The target was a hypervirulence associated protein TUDOR domain-containing protein from Dikarya, possibly just one domain of it. Its site was a highly charged surface of strands and adjoining loops.

Target sequence: MSSPKYMEGQKVEYHPIGGEHSSRTSTSTGKIIRVITEPDAAGSARVTVNASPHDPRYEIENDNTGKRSAVKEDNIERAIE

Starting antibody Fv: VH: EVQLQESGPSLVKPSQTLSLTCSVTGDSIKDSDWSWIRKFPGNKLEYMGYIDDEDITNYHPSLKSRISITRDTSKNQYYLQLNSVTTEDTATYYCARGEPYYWGQGTSVTVSS VL: DIVLTQSPATLSVTPGDSVSLSCRASQSISKDLHWYQQKSHESPRLLIKYAYLRESGIPSRFSGSGSGTDFTLSINSVETEDFGMYFCQQDKQLPLTFGGGTKLEIK

Modelled complex:
Amino acid sequence: MSSPKYMEGQKVEYHPIGGEHSSRTSTSTGKIIRVITEPDAAGSARVTVNASPHDPRYEIENDNTGKRSAVKEDNIERAIE
Amino acid sequence: EVQLQESGPSLVKPSQTLSLTCSVTGDSIKDSDWSWIRKFPGNKLEYMGYIDDEDITNYHPSLKSRISITRDTSKNQYYLQLNSVTTEDTATYYCARGEPYYWGQGTSVTVSS
Amino acid sequence: DIVLTQSPATLSVTPGDSVSLSCRASQSISKDLHWYQQKSHESPRLLIKYAYLRESGIPSRFSGSGSGTDFTLSINSVETEDFGMYFCQQDKQLPLTFGGGTKLEIK
Repeated sequence: MSSPKYMEGQKVEYHPIGGEHSSRTSTSTGKIIRVITEPDAAGSARVTVNASPHDPRYEIENDNTGKRSAVKEDNIERAIE
Repeated sequence: EVQLQESGPSLVKPSQTLSLTCSVTGDSIKDSDWSWIRKFPGNKLEYMGYIDDEDITNYHPSLKSRISITRDTSKNQYYLQLNSVTTEDTATYYCARGEPYYWGQGTSVTVSS
Repeated sequence: DIVLTQSPATLSVTPGDSVSLSCRASQSISKDLHWYQQKSHESPRLLIKYAYLRESGIPSRFSGSGSGTDFTLSINSVETEDFGMYFCQQDKQLPLTFGGGTKLEIK
């Protein structure tokens, strides 16, 4: 059983927008507010994300805008704190 | 540093429309959620609604039929319109950025004949 | 709507006392609970985000805890500048809602 790679409170560099990885130039920084491991509403728009323990979502508050979005682990480039 | 300043009338008559302006400095309004909150006599706070970076709005259900929040990014301002006011709309009105983390100074509005 | 119930309504204390302020949600809001301070004739000031994250510039005597439905704001060794109103606010579910407030006043 794998556990989530990132945890609440970590500062990260991440891609808040885009589905595929071809949009690598649009990174931002933010703080992980919540690690989501089951289906739940997330982000400022309260959209349901279909998370599981093996496919978690990370709800991140953007440092510049204050908006929240939930992203897949692959959308996080690195922890920066 | 982001600063928000409310402006508008301090006295509005019942059945009229309350119109307030929030002037924002220190950041662009293009990229965040911008909201209005009011504080009634007796210290009760009500979140009225917001406008986001795509001009999508979300309003408190009790106000949905008479509230409008709009923005003008060229002026770095956003606005509240509240139609058909009654004395129960007497409050201090705040603009705020986020959910709602950073608040303006507030402007007192009295609705009276 | 999610109802936030703050207790007590009023706390009368002497500077130097330590206090705890309660906020209870009518349903689980995870950690989506924020604390504000509002002094007389001022706008609210954010103290704590997401139950426990102290905002930049907020003294370390302020701390927050809790998850789910029960949340606490603690002030260790109250200072004279701390007197005023304290509000909790949730952003788990729309519409965003506030608690009724706790007034911290000098004994």

HC and LC mark the binder's heavy and light chains, each numbered sequentially rather than by an antibody scheme. All structures and outcomes here were computed, with a score of the modelled interface standing in for an experiment.

## Trial 1: LC L53M

LC L53M, in CDR-L2, was predicted to be advantageous. Leucine had only grazed target K31 and I33, whereas methionine packed against I33, and neighbouring LC Y52 settled onto target E8. The longer, more flexible side chain probably reached this hydrophobic spot more easily. The substitution was kept.

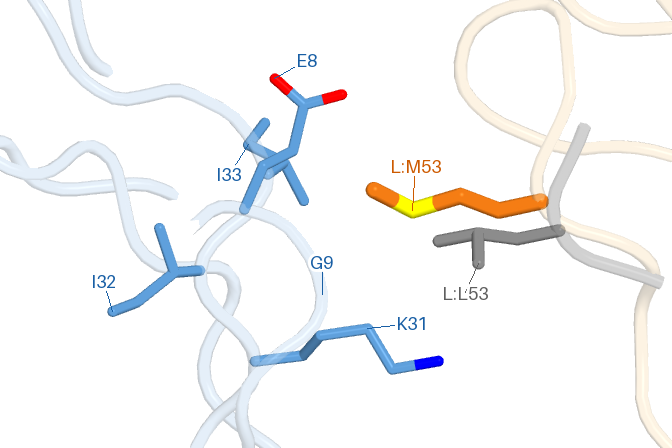
LC L53M near target E8, K31 and I33, with the old side chain gray, the new one orange and target residues blue. Here and below, any dashes link polar atoms that lie close in one sampled model; the text counts only contacts that most of the models share.

## Trial 2: LC S30R

With LC S30R in CDR-L1, the design was superior by the score. Serine had scarcely reached target R34, while arginine lay against it and formed a salt bridge with target D40. That apparently outweighed both the like charge of R34 and the loss of contacts from LC D32, Y50 and D91 to target R68. It was carried forward with LC L53M.

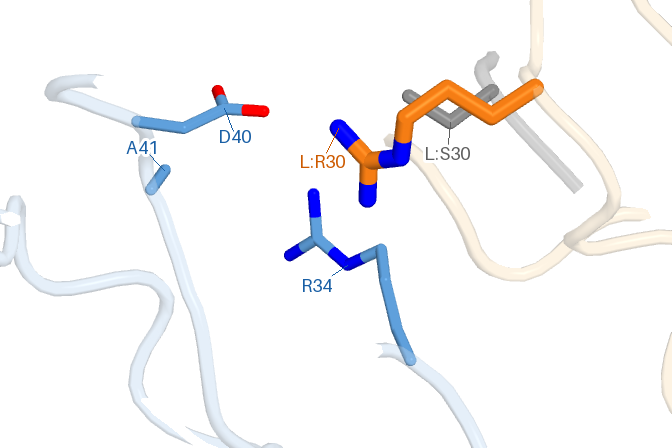
LC S30R beside target R34, D40 and A41.

## Trial 3: LC Q93A

The CDR-L3 substitution LC Q93A was predicted to be tolerated, with no real change. Glutamine and alanine both just brushed target R46, suggesting that the amide contributed little. The best design so far kept its glutamine.

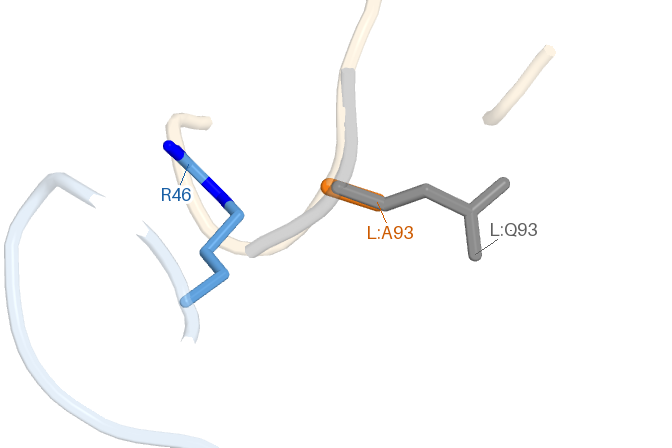
LC Q93A near target R46.

## Trial 4: LC Y50K

LC Y50K, in CDR-L2, was predicted to be severely damaging and was dropped. Tyrosine had packed against target I33 and E61 and hydrogen-bonded to E61. Lysine might seem a natural partner for that glutamate, but the variant could not be placed reliably, so its contacts remained unknown.

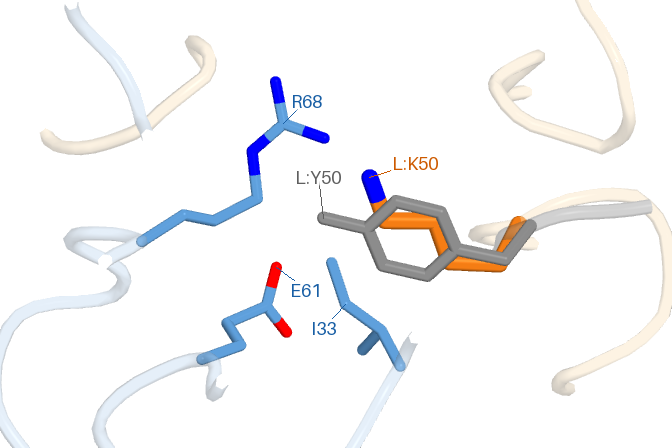
LC Y50K with target I33, E61 and R68.

## Trial 5: HC E99R

HC E99R, in CDR-H3, was inferior by the score and was not kept. Glutamate had hydrogen-bonded to target S44 and formed salt bridges with target R46 and R68. Arginine put a positive charge beside both, probably causing repulsion. LC D32 regained its bridge to target R68, but LC R30 and L94 lost their packing on target R34 and R46, respectively.

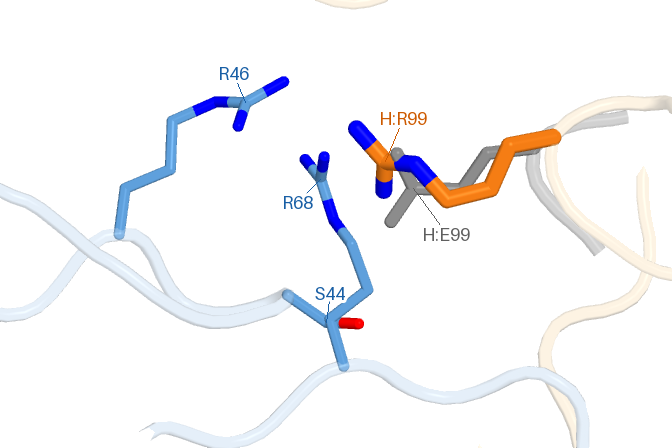
HC E99R among target S44, R46 and R68.

## Trial 6: HC E99D

Shortening the same side chain with HC E99D left the score essentially unchanged. Aspartate retained the salt bridge to target R68 but lost the links to S44 and R46, hinting that those brought little net benefit. The best design so far stayed as it was.

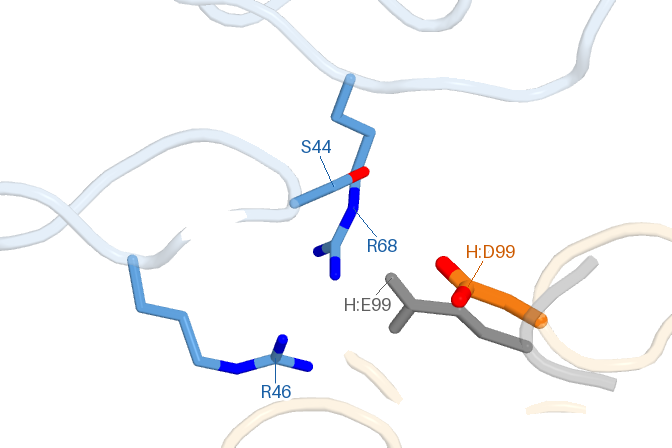
HC E99D with target S44, R46 and R68.

## Trial 7: LC R30E

The charge reversal LC R30E was far inferior by the score. Glutamate formed a salt bridge with target R34, but gave up arginine's packing there and faced target D40 with a like charge. LC K92 also came close to the positive target R34, while LC Y50 regained packing on target R68. Pairing with D40 seemed to matter more than pairing with R34, and arginine stayed.

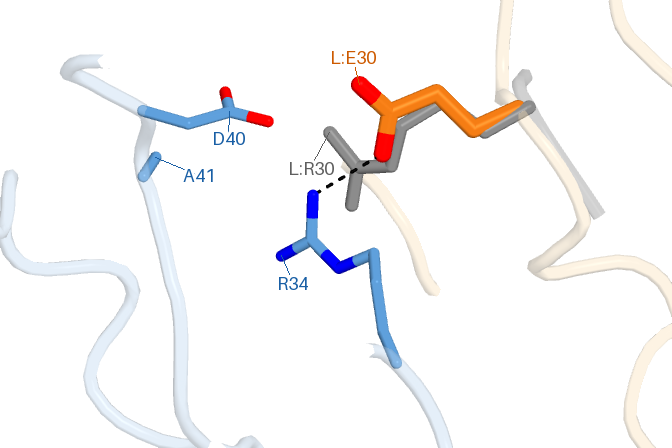
LC R30E beside target R34, D40 and A41.

## Trial 8: HC D52W

In CDR-H2, HC D52W was predicted to be damaging. Aspartate had made only marginal contact with target K67, whereas tryptophan packed against A45 and K67. The added contacts did not explain the decline, although removing a negative charge near that lysine may have cost something. It was discarded.

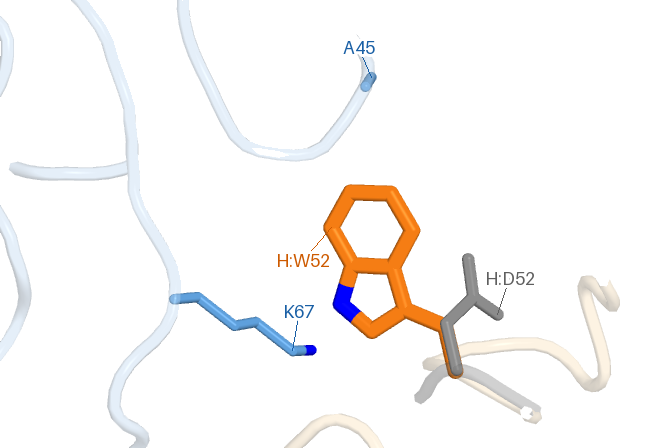
HC D52W next to target A45 and K67.

## Trial 9: LC Y50D

LC Y50D made the design far inferior by the score and was rejected. The model gave no dependable arrangement to compare with tyrosine's contacts on target I33 and E61. With both charges faring badly, a plausible reading was that this partly hydrophobic patch suited an uncharged side chain.

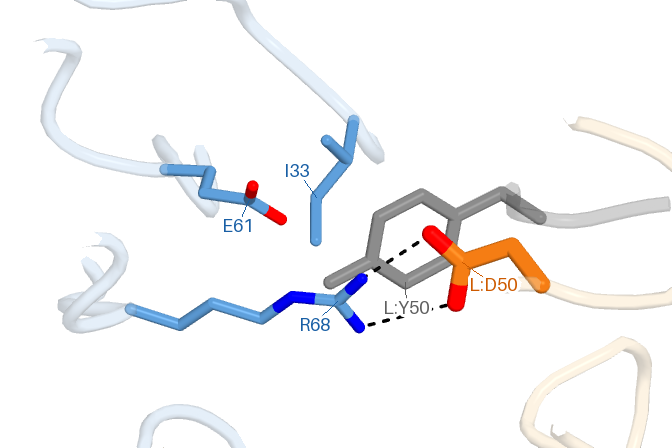
LC Y50D with target I33, E61 and R68.

## Trial 10: LC L96Y

LC L96Y, in CDR-L3, was predicted to be highly damaging. Either residue only skimmed target R46, but the surroundings changed. HC E99 lost its salt bridges to target R46 and R68, and LC L94 lost its packing on R46, while LC D32 gained a bridge to R68. The larger ring may have displaced its neighbours, and leucine was retained.

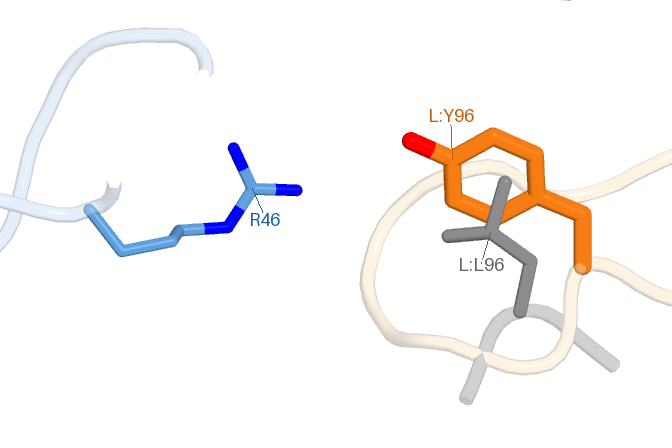
LC L96Y near target R46.

## Trial 11: HC D27S

HC D27S, in CDR-H1, was neutral by the score. Aspartate had lightly touched target N64, and serine made no consistent contact. This position appeared peripheral, and the substitution was not adopted.

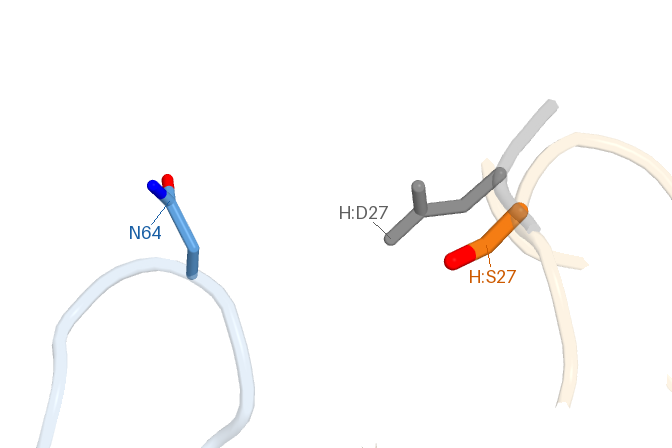
HC D27S near target N64.

## Trial 12: LC Y50A

Removing the ring with LC Y50A was predicted to be damaging. Alanine hardly reached target I33 and lost both the packing and the hydrogen bond at E61. Elsewhere, HC R97 gained contact with target T65, and target R68 exchanged HC E99 for HC Y101 and LC D32 as partners. These shifts apparently could not replace the ring, and tyrosine stayed.

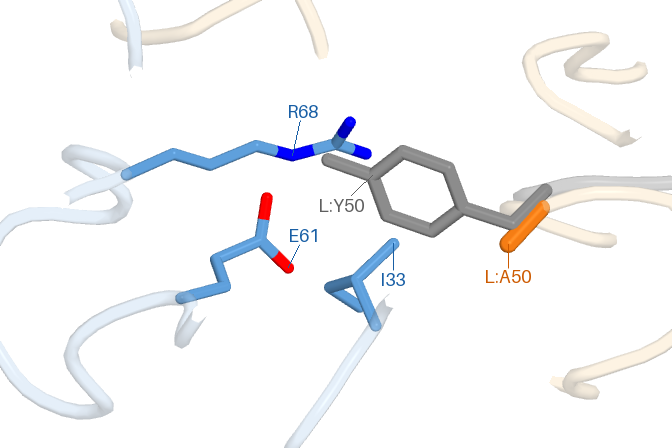
LC Y50A with target I33, E61 and R68.

## Trial 13: LC R30P

By the score, LC R30P was inferior to the best design so far. Proline had no lasting target contact, giving up the packing on target R34 and the bridge to D40. LC K92 took over that bridge, though close to R34's like charge, and LC Y50 packed against target R68. The compensation seemed incomplete, and arginine was retained.

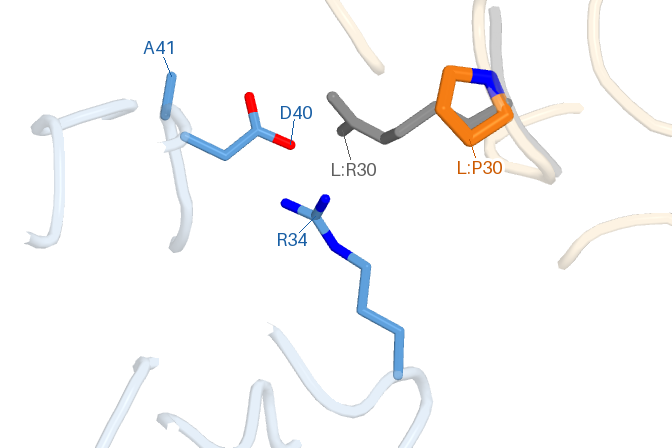
LC R30P beside target R34, D40 and A41.

## Trial 14: LC Y50F

LC Y50F was predicted to be tolerated, scoring about the same. Phenylalanine lost the hydrogen bond to target E61 but packed against I33, E61 and R68. Target R68 also traded its bridge with HC E99 for a hydrogen bond with HC Y101. Alongside the other substitutions here, this suggested that the ring mattered more than the hydroxyl. Tyrosine remained.

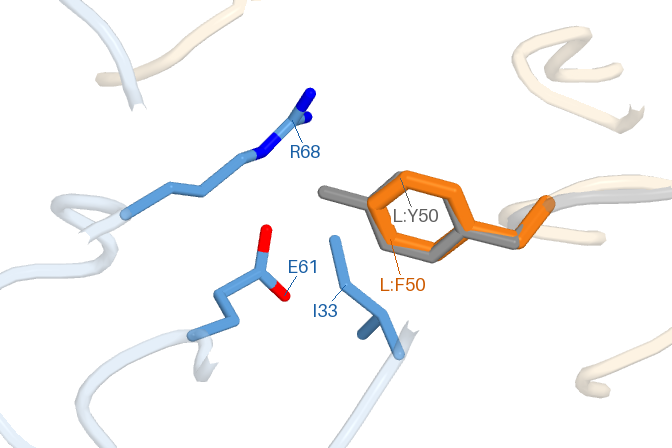
LC Y50F with target I33, E61 and R68.

## Trial 15: HC E99S

HC E99S was far superior by the score and joined the two retained LC substitutions. Serine gave up the hydrogen bond to target S44 and the bridges to R46 and R68, making a backbone hydrogen bond with R68 instead. LC Y50 gained packing and a hydrogen bond on target R68, and LC K49 packed against target E61 as HC Y101 lost its contacts there.

Since aspartate had changed little and arginine had hurt, a small, uncharged residue probably gave target R68 room to settle against LC Y50.

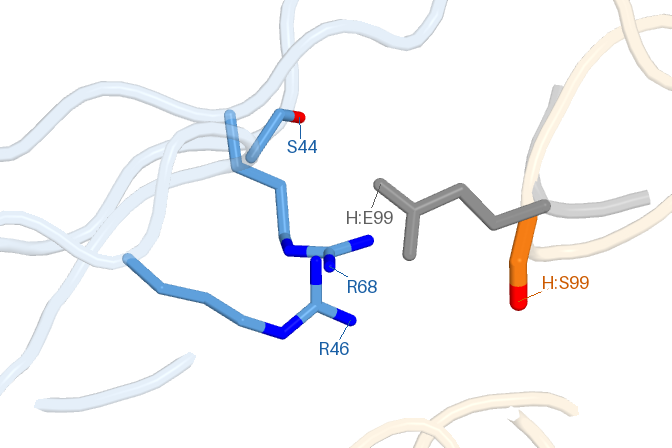
HC E99S among target S44, R46 and R68.

## Trial 16: HC D52W

Repeated on the design carrying HC S99, HC D52W was predicted to be severely damaging and was dropped. Where aspartate had just grazed target K67, tryptophan now lay against S44 and A45, and HC D33 lost its salt bridge to target K67. That loss may explain why the penalty was larger this time.

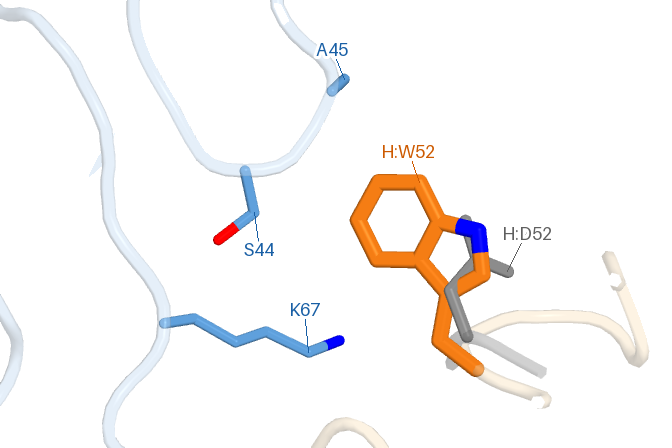
HC D52W near target S44, A45 and K67.

The best design overall combined LC S30R/L53M with HC E99S and was far superior to the start by the score, with a confidently predicted interface.

Final sequence: VH: EVQLQESGPSLVKPSQTLSLTCSVTGDSIKDSDWSWIRKFPGNKLEYMGYIDDEDITNYHPSLKSRISITRDTSKNQYYLQLNSVTTEDTATYYCARGSPYYWGQGTSVTVSS VL: DIVLTQSPATLSVTPGDSVSLSCRASQSIRKDLHWYQQKSHESPRLLIKYAYMRESGIPSRFSGSGSGTDFTLSINSVETEDFGMYFCQQDKQLPLTFGGGTKLEIK

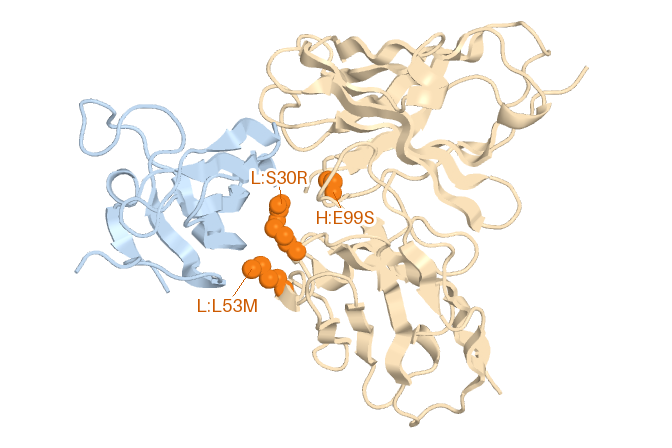
The whole final complex, with the target pale blue, the binder pale orange and side chains that differ from the start as orange spheres.

The predictions favored an aromatic ring at LC 50 against target I33, E61 and R68, and methionine at LC 53 over target K31 and I33. They also favored arginine at LC 30, spanning target R34 and D40, and a small, neutral serine at HC 99 beside target R68.

Complementary charges surrounded these positions in the model, though they were not substituted directly. HC D33 and D53 paired with target K67, LC D91 with target R46 and R68, LC K49 with target E61, and LC K31 with target E8.

The predictions disfavored a charged or very small residue at LC 50, glutamate or proline at LC 30, arginine at HC 99, and bulky rings at HC 52 or LC 96. The peripheral LC 93 and HC 27 accepted smaller side chains without gain.